# Tuning a nanobody against Dnd system-associated protein 4

Target, Dnd system-associated protein 4 from Cyanobacteriota: MAVHRIRIAKEHGNLVQALTTGKESKGAFETYADVIIFAAAYGEKHERYVPISSGISKDPAPISLEIFLSRGYEWVIKLIAIAHSQDPTILSPYDAEAQRQRLLLIEGLANGGLELLEDELRGAVDYSDRLLLILNQERFPISQPPPDFDLTRFL

Starting nanobody: EVQLVESGGGLVQPGRSLTLSCAASGFRSNIGSRGWYRQAPGKQRELVAAIAEGETTYADSVKGRFTISRDNAKNSIYLQMNSLRPEDTALYYCAKDNWFSLERMKKLKPQYWGQGTQVTVSS

Computed backbone of the complex, before any changes:
């Protein structure tokens, strides 16, 4: 079985680090995988998909699917995938192509969400406070209604 | 409601150029595979060109003359058709599939089809 990994574009590595709680950061998320799933959900919400086109981040390095599964993200990944494909065969656990499609989708949505977050967080002093403002904005009605995704399901 | 709307067809002389456009609207997502197909009178529909996540494929009969391109900001794809020949005369359809799969496009299995635009190449 081929091991598939989710890659982060080089330009977003520092943001993922800053959003993650660690030795030199007070980020809101416990792990890189948590940030990536949040970013994928944000990209899904805003229909932003960005494929990797240049360099790949070395920190975070590409993260295996197994790490996401161990953190309980299997159904988040599958829900996002079926919402996009509208073809339930994308959920197949034994179809390597379906798994590849799910990973490509999450990867592109995560990098798209990170691109949006780079803009939203530019110049912020406290990312946690700024993320809270972003989440409040997503909950209030706008002229284009929000989405199939409710972030509180992941926090 | 989802729609794929082709435009840019018409009557042109051999050797001339034409650009087809296909706008997608109402889709939950603009990602996946997109493509152009054609069907000449009395013939089966065939893939002309497709694009999936940065990969492209072309029918042998159009390689070097036709170019597919994609503008994600406008949810649109294009087919630039150069050096048109009478045998390019057909009804041209755009199509979309939510999977990133040129194989599905080659097997004529996209999930969504446009209504088609006529291209006629004659003297």
């Amino acid at each position: 079985m081929a091991v598939h990994r989710i890659r982060i574009a080089k330009e977003h590595g520092n943001l993922v680090q800053a959003l993650t709680t660690g030795k030199e950061s007070k980020g809101a998320f416990e792990t890189y995988a948590d940030v990536i799933i949040f970013a994928a959900a944000y990209g899904e919400k805003h229909e932003r998909y960005v494929p990797i086109s240049s360099g790949i981040s070395k920190d975070p390095a590409p993260i295996s699917l197994e790490i996401f599964l161990s953190r309980g993200y299997e159904w988040v990944i599958k829900l996002i995938a079926i919402a996009h494909s509208q073809d339930p065969t994308i959920l197949s656990p034994y179809d390597a192509e379906a798994q590849r499609q799910r990973l490509l989708l999450i990867e592109g949505l995560a990098n798209g969400g990170l691109e949006l977050l780079e803009d939203e967080l530019r110049g912020a002093v406290d990312y946690s406070d700024r993320l809270l403002l972003i989440l409040n904005q997503e909950r209030f009605p706008i002229s284009q209604p929000p989405p199939d995704f409710d972030l509180t399901r992941f926090l | 409601e989802v729609q794929l709307v082709e435009s840019g067809g018409g009557l042109v002389q051999p050797g001339r150029s034409l650009t087809l456009s296909c706008a997608a609207s109402g889709f939950r997502s603009n990602i996946g595979s997109r493509g152009w197909y054609r069907q000449a009178p009395g013939k089966q529909r065939e893939l002309v060109a497709a694009i999936a996540e940065g990969e492209t494929t072309y029918a042998d009969s159009v390689k070097g003359r036709f170019t597919i391109s994609r503008d994600n900001a406008k949810n649109s794809i294009y087919l630039q058709m150069n050096s048109l020949r009478p045998e390019d005369t057909a009804l041209y359809y755009c199509a979309k599939d939510n999977w990133f799969s040129l194989e599905r496009m080659k097997k004529l299995k996209p999930q969504y089809w446009g209504q088609g635009t006529q291209v006629t190449v004659s003297s």

The site spans target helices and loops around Glu44 to Pro51, His84 to Ile90, and Glu97 to Leu109. Residues are numbered sequentially along each chain, not by an antibody scheme. All structures and binding changes here are computed predictions, not laboratory observations.

Each round makes one mutation in the incumbent, the best nanobody so far.

## Round 1

Problem: Binder Glu53, in CDR2, only grazes target Tyr49 and Pro51. Does leucine in its place improve binding, or is it a liability?

Solution: It greatly improves predicted binding, and this variant becomes the incumbent. Leu53 rests against target Leu104, a nonpolar neighbour that probably suits hydrocarbon better than a charge.

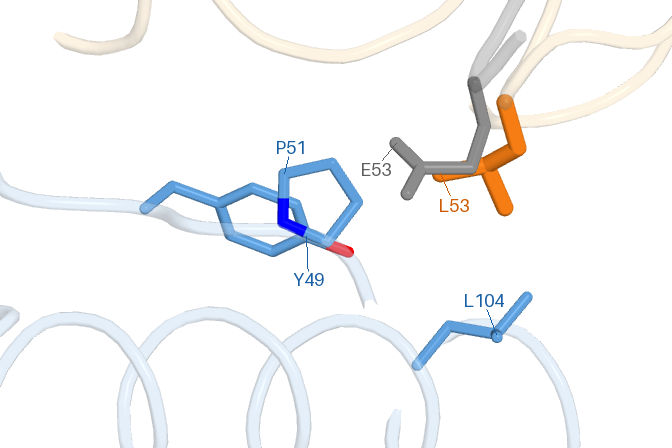
Leucine (orange) in place of Glu53 (gray), with target Tyr49, Pro51 and Leu104 (blue). Each close-up shows one of several predicted models, with close polar atoms joined by dashes; the text follows the consensus of the predictions, so the two can differ.

## Round 2

Problem: Binder Tyr112, in CDR3, brushes target Gln86. If asparagine in its place were the only change, would binding remain the same?

Solution: Yes, it is predicted to be about the same, and the incumbent stays. Asn112 makes no lasting target contact, suggesting that the touch on Gln86 is dispensable.

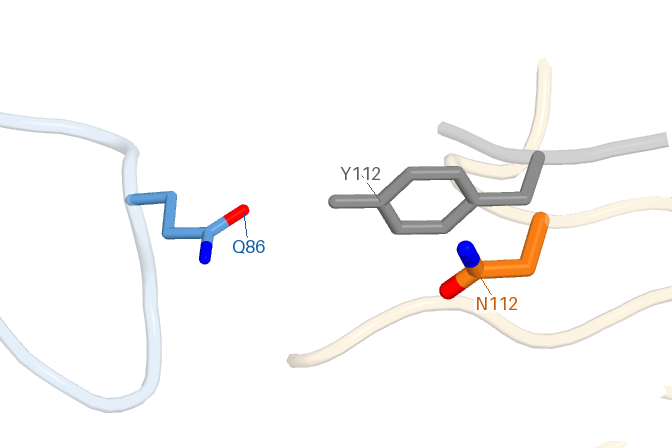
Asparagine in place of Tyr112, with target Gln86.

## Round 3

Problem: Binder Trp99, in CDR3, hydrogen-bonds to target Asp87 and also touches Thr89, Ile90, Glu97, Ala98 and Gln101. Does lysine in its place disrupt association?

Solution: Yes, modelled association weakens, so tryptophan stays. Lys99 forms a salt bridge with target Asp87, but the broad packing disappears and the binder shifts. One charge pair apparently cannot replace that covered surface.

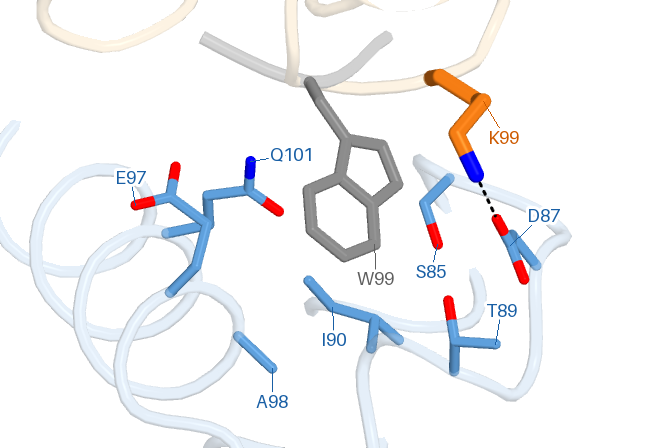
Lysine in place of Trp99, with target Asp87, Ile90 and Gln101.

## Round 4

Problem: Binder Ser29, in CDR1, hydrogen-bonds to target His84. Does leucine in its place make the nanobody bind better?

Solution: Yes, predicted binding goes up, and Leu29 joins Leu53 in the incumbent. It nestles against target Glu47 and Leu109, while binder Arg28 gains hydrogen bonds to the backbone of target Glu44 and Lys45. These gains probably outweigh the lost serine bond and a few contacts lost elsewhere.

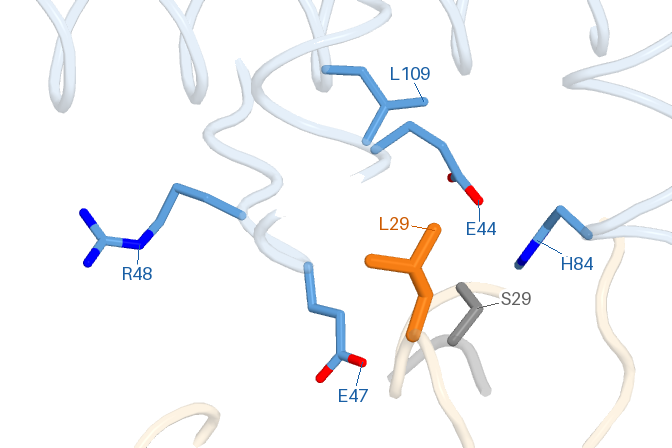
Leucine in place of Ser29, with target Glu47, His84 and Leu109.

## Round 5

Problem: Binder Arg28, in CDR1, forms salt bridges with target Glu44 and Glu47, besides those two backbone bonds. Does tyrosine in its place improve binding, or is it a liability?

Solution: It is a predicted liability and is dropped. Tyr28 hydrogen-bonds to target Glu44 and touches Glu47, His84 and Leu109, but this acidic patch seems to prefer a positive charge.

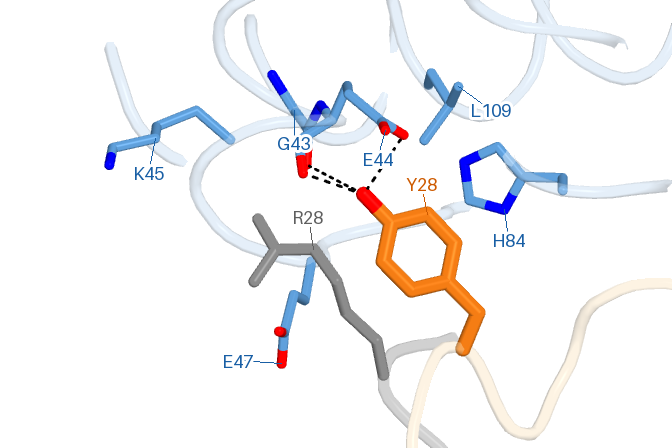
Tyrosine in place of Arg28, with target Glu44, Glu47 and His84, the old binder overlaid on the new pose.

## Round 6

Problem: Binder Leu29 lies against target Glu47 and Leu109. If glutamate in its place were the only difference, would binding remain the same?

Solution: No, it is predicted to decrease, so leucine stays. Glu29 finds no stable partner, plausibly because its carboxylate suits neither of those target residues, one acidic and one nonpolar.

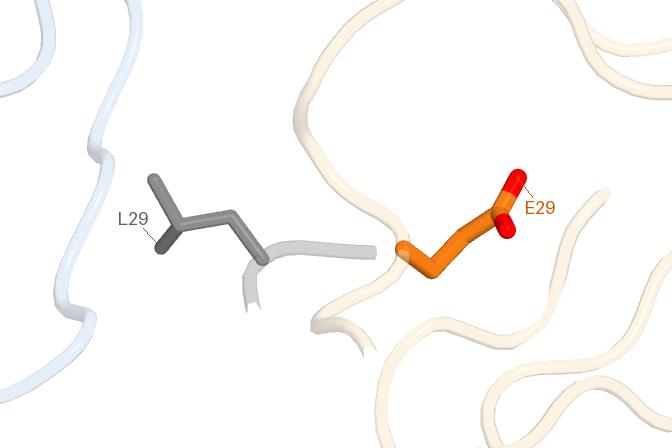
Glutamate in place of Leu29, the old binder overlaid on the new pose.

## Round 7

Problem: Binder Trp99 now hydrogen-bonds to target Ser85 and covers Thr89, Ile90, Glu97, Ala98 and Gln101. Does methionine in its place disrupt association?

Solution: No, modelled association is essentially unaffected, and the incumbent stands. Met99 contacts target Ser85, Asp87, Ile90 and Gln101. Together with the lysine result, this suggests that nonpolar bulk matters more than the ring itself.

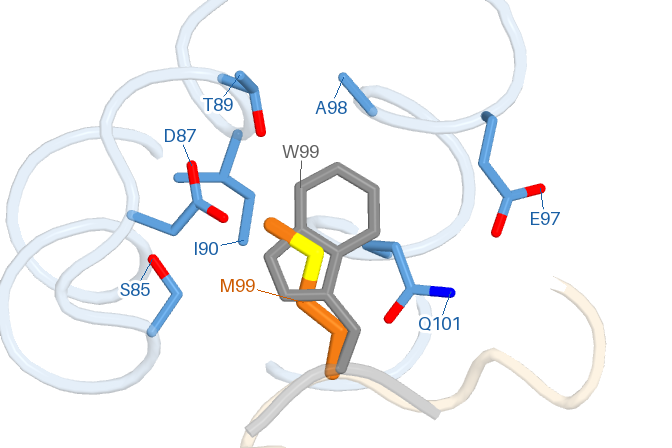
Methionine in place of Trp99, with target Ser85, Asp87, Ile90 and Gln101.

## Round 8

Problem: Binder Arg28 pairs with target Glu44 and Glu47. Does isoleucine in its place make the nanobody bind better?

Solution: No, it is predicted to bind worse, so arginine stays. Ile28 touches target Glu47 and Tyr49 without salt bridges or hydrogen bonds. As with tyrosine, packing seems a poor substitute for charge.

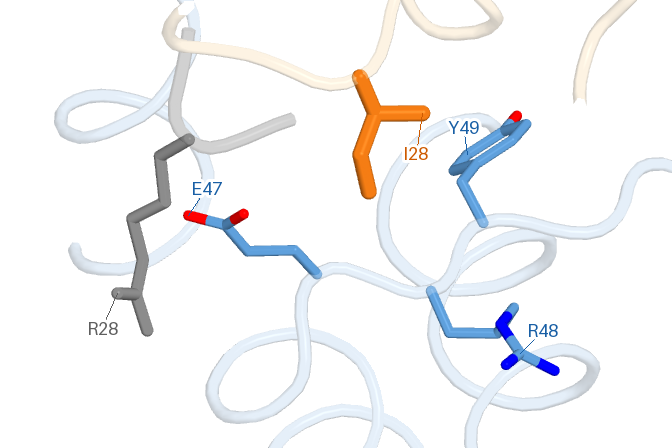
Isoleucine in place of Arg28, with target Glu47, Arg48 and Tyr49, the old binder overlaid on the new pose.

## Round 9

Problem: Binder Phe100, in CDR3, sits among target Tyr49, Gln101 and Leu104. Does tyrosine in its place help binding, or is it a liability?

Solution: It is a liability in the model and is not kept. Tyr100 gains hydrogen bonds to target Tyr49 and Arg100 but loses its packing against Gln101. Burying a hydroxyl may cost more than the bonds repay.

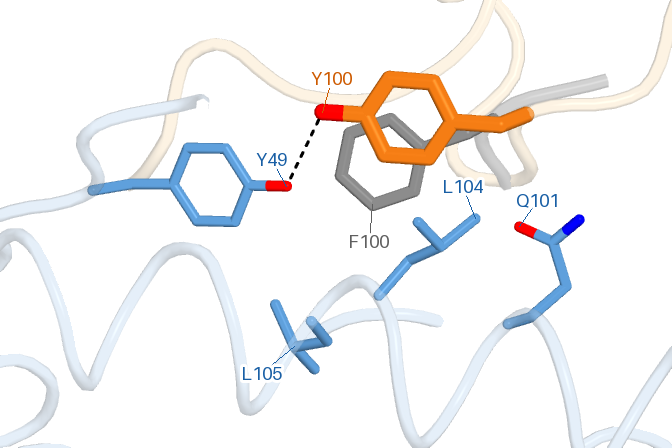
Tyrosine in place of Phe100, with target Tyr49, Gln101 and Leu104.

## Round 10

Problem: Binder Asn98, in CDR3, touches target His84 and Ser85 and hydrogen-bonds to their backbone, while its own backbone bonds to His84. With histidine in its place, would binding remain the same?

Solution: Yes, predicted binding is about the same, and the incumbent stays. His98 keeps the packing and the bond from its own backbone, which apparently suffice without the other two.

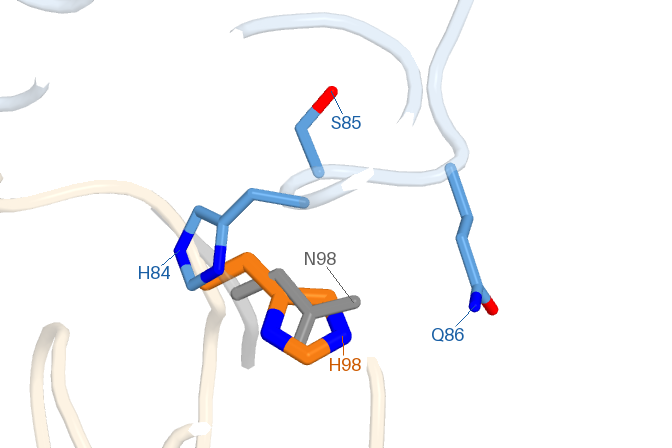
Histidine in place of Asn98, with target His84, Ser85 and Gln86.

## Round 11

Problem: Binder Gln111, in CDR3, hydrogen-bonds to the backbone of target Ser85. Does histidine in its place disrupt association?

Solution: Yes, computed association weakens, so glutamine stays. His111 bonds to target Asp87 instead, and binder Asn98 loses contacts with target His84. Glutamine may help seat the loop.

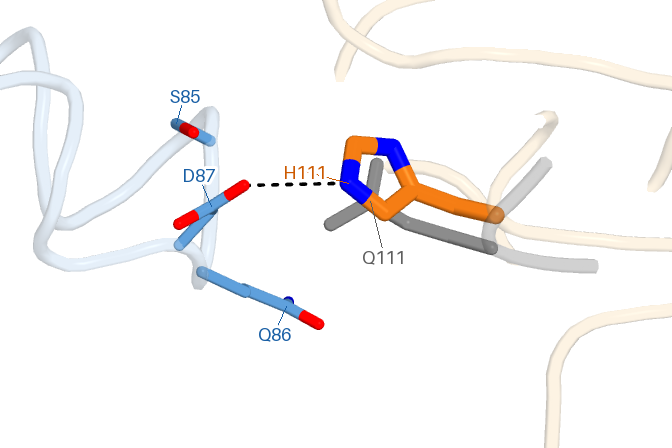
Histidine in place of Gln111, with target Ser85, Gln86 and Asp87.

## Round 12

Problem: Binder Asn98 hydrogen-bonds with target His84 and Ser85. Does leucine in its place make the nanobody bind better?

Solution: No, it is predicted to bind far worse and is dropped. Leu98 touches both residues but makes no hydrogen bond, and binder Arg28 loses its bonds to target Glu44 and Lys45. Since histidine is tolerated, the position probably needs polarity.

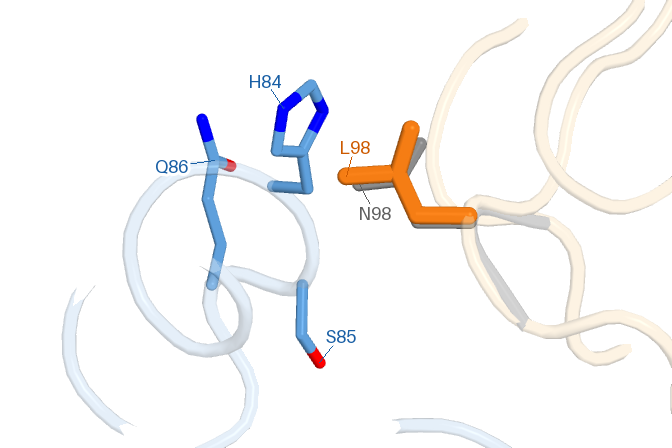
Leucine in place of Asn98, with target His84, Ser85 and Gln86.

## Round 13

Problem: Binder Ile31, in CDR1, leans on target Tyr49 and His84. Does phenylalanine in its place improve binding, or is it a liability?

Solution: It is a large predicted liability, so isoleucine stays. Phe31 keeps both contacts and adds target Leu105, so its own contacts do not explain the drop. The ring may crowd binder Phe100, which loses its packing against target Gln101.

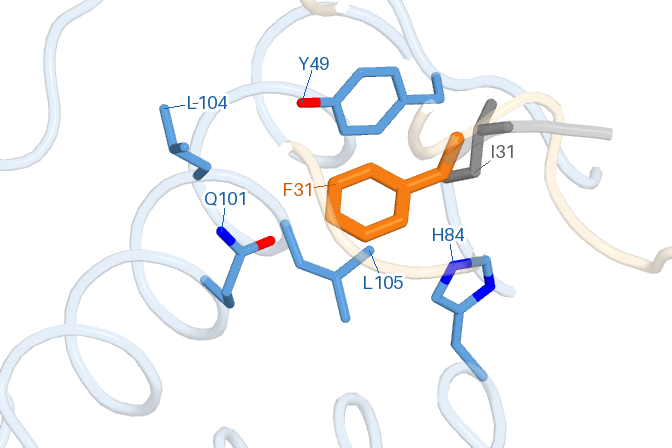
Phenylalanine in place of Ile31, with target Tyr49, His84 and Leu105.

## Round 14

Problem: Binder Tyr112 lightly touches target Gln86. If threonine in its place were the only change, would binding remain the same?

Solution: No, it is expected to decrease, so tyrosine stays. Thr112, like the tolerated asparagine, has no persistent target contact. Binder Arg28 loses its bonds to target Glu44 and Lys45, hinting at an indirect effect.

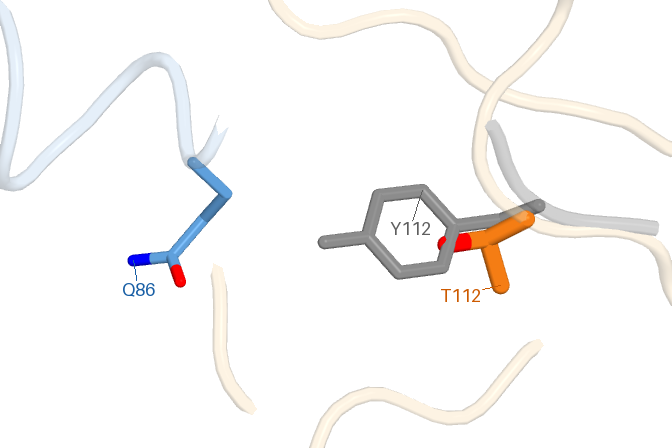
Threonine in place of Tyr112, with target Gln86.

## Round 15

Problem: Binder Ile31 contacts target Tyr49 and His84. Does asparagine in its place disrupt association?

Solution: Yes, modelled association is severely disrupted, and the incumbent stands. Asn31 still touches target Tyr49, but neither it nor binder Asn98 packs against target His84. Similar size is apparently insufficient without nonpolar character.

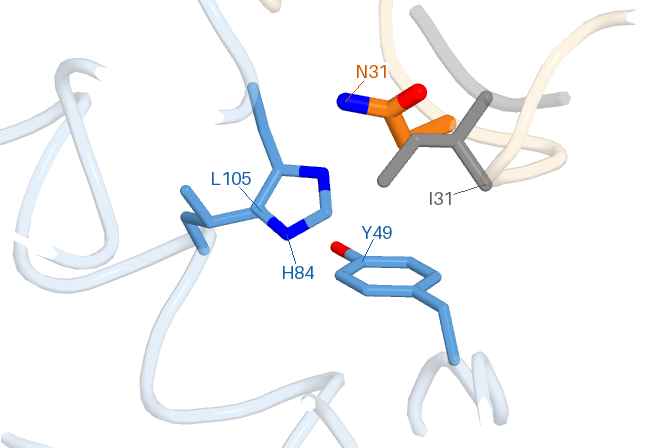
Asparagine in place of Ile31, with target Tyr49, His84 and Leu105.

## Round 16

Problem: Does serine in place of binder Ile31, beside target Tyr49 and His84, make the nanobody bind better?

Solution: No, predicted binding falls sharply, so isoleucine stays. Ser31 touches both and hydrogen-bonds to target His84, while binder Arg28 loses its salt bridge with target Glu47. Serine is probably too small and polar for this spot.

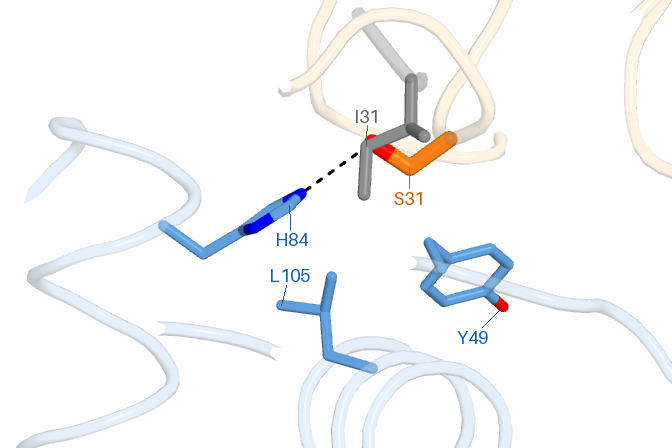
Serine in place of Ile31, with target Tyr49, His84 and Leu105.

## Round 17

Problem: Binder Tyr112 skims target Gln86. Does lysine in its place improve binding, or is it a liability?

Solution: It is a predicted liability and is dropped. Lys112 has no lasting target partner, and binder Arg28 loses the same bonds as with threonine. Those losses may matter, but local contacts do not explain them.

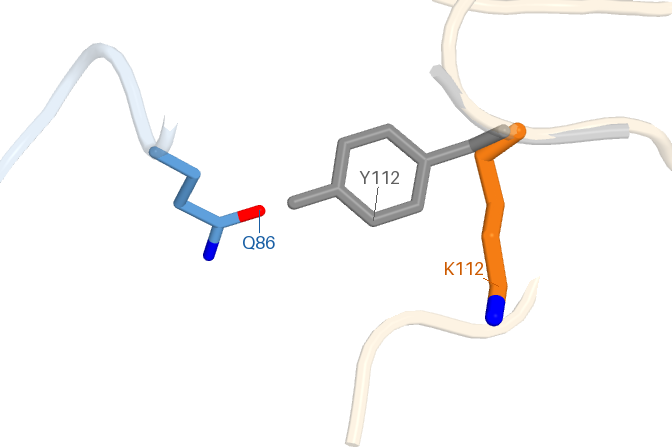
Lysine in place of Tyr112, with target Gln86.

## Round 18

Problem: Binder Phe100 presses against target Tyr49, Gln101 and Leu104. With glutamate in its place, would binding remain the same?

Solution: No, computed binding decreases, so phenylalanine stays. Glu100 makes only hydrogen bonds from its backbone, to target Arg100 and Gln101. As with tyrosine, this patch seems to prefer a wholly nonpolar side chain.

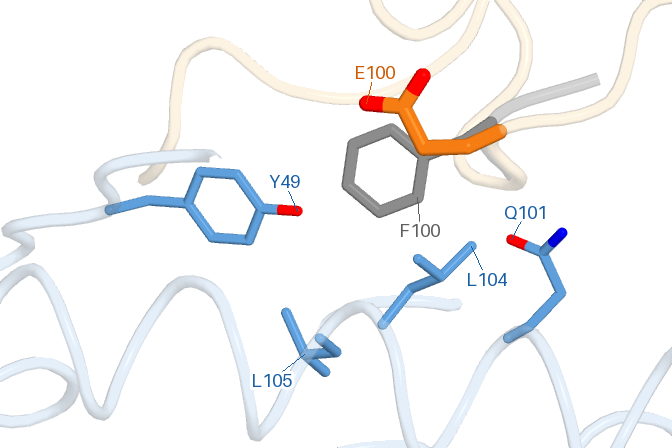
Glutamate in place of Phe100, with target Tyr49, Gln101 and Leu104.

## What this target wants

The best design has leucine in place of both Ser29 and Glu53. It is predicted to bind far better than the start, with moderate confidence in the modelled interface.

Final nanobody: EVQLVESGGGLVQPGRSLTLSCAASGFRLNIGSRGWYRQAPGKQRELVAAIALGETTYADSVKGRFTISRDNAKNSIYLQMNSLRPEDTALYYCAKDNWFSLERMKKLKPQYWGQGTQVTVSS

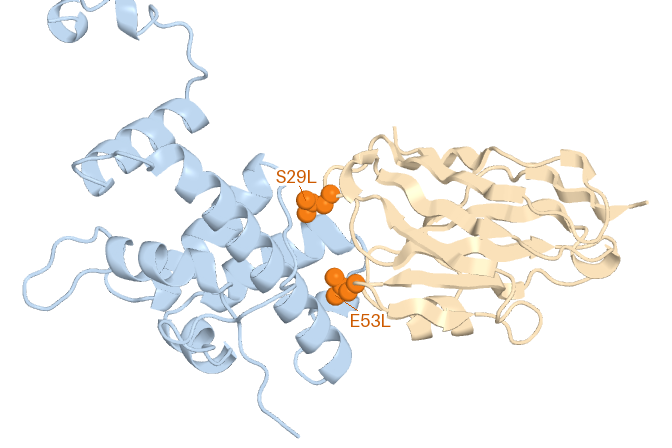
The final complex, with the target pale blue, the binder pale orange, and binder Leu29 and Leu53 as orange spheres.

The predictions favor nonpolar side chains at binder position 53, against target Leu104, and position 29, against target Glu47 and Leu109. Glutamate fares worse at both. Position 31 appears especially selective, preferring isoleucine to aromatic or polar replacements beside target Tyr49 and His84. Position 100 prefers phenylalanine to tyrosine or glutamate, and position 99 accepts tryptophan or methionine but suffers with lysine.

Around this packing, the predictions favor binder Arg28 facing target Glu44 and Glu47, asparagine or histidine at 98 along target His84 and Ser85, and binder Gln111 at that serine's backbone. Binder Arg104 forms a salt bridge with target Asp87, though no round tests its importance.

The predictions argue against removing the charge at 28, placing leucine at 98, or assuming that a peripheral residue such as binder Tyr112 can be changed freely.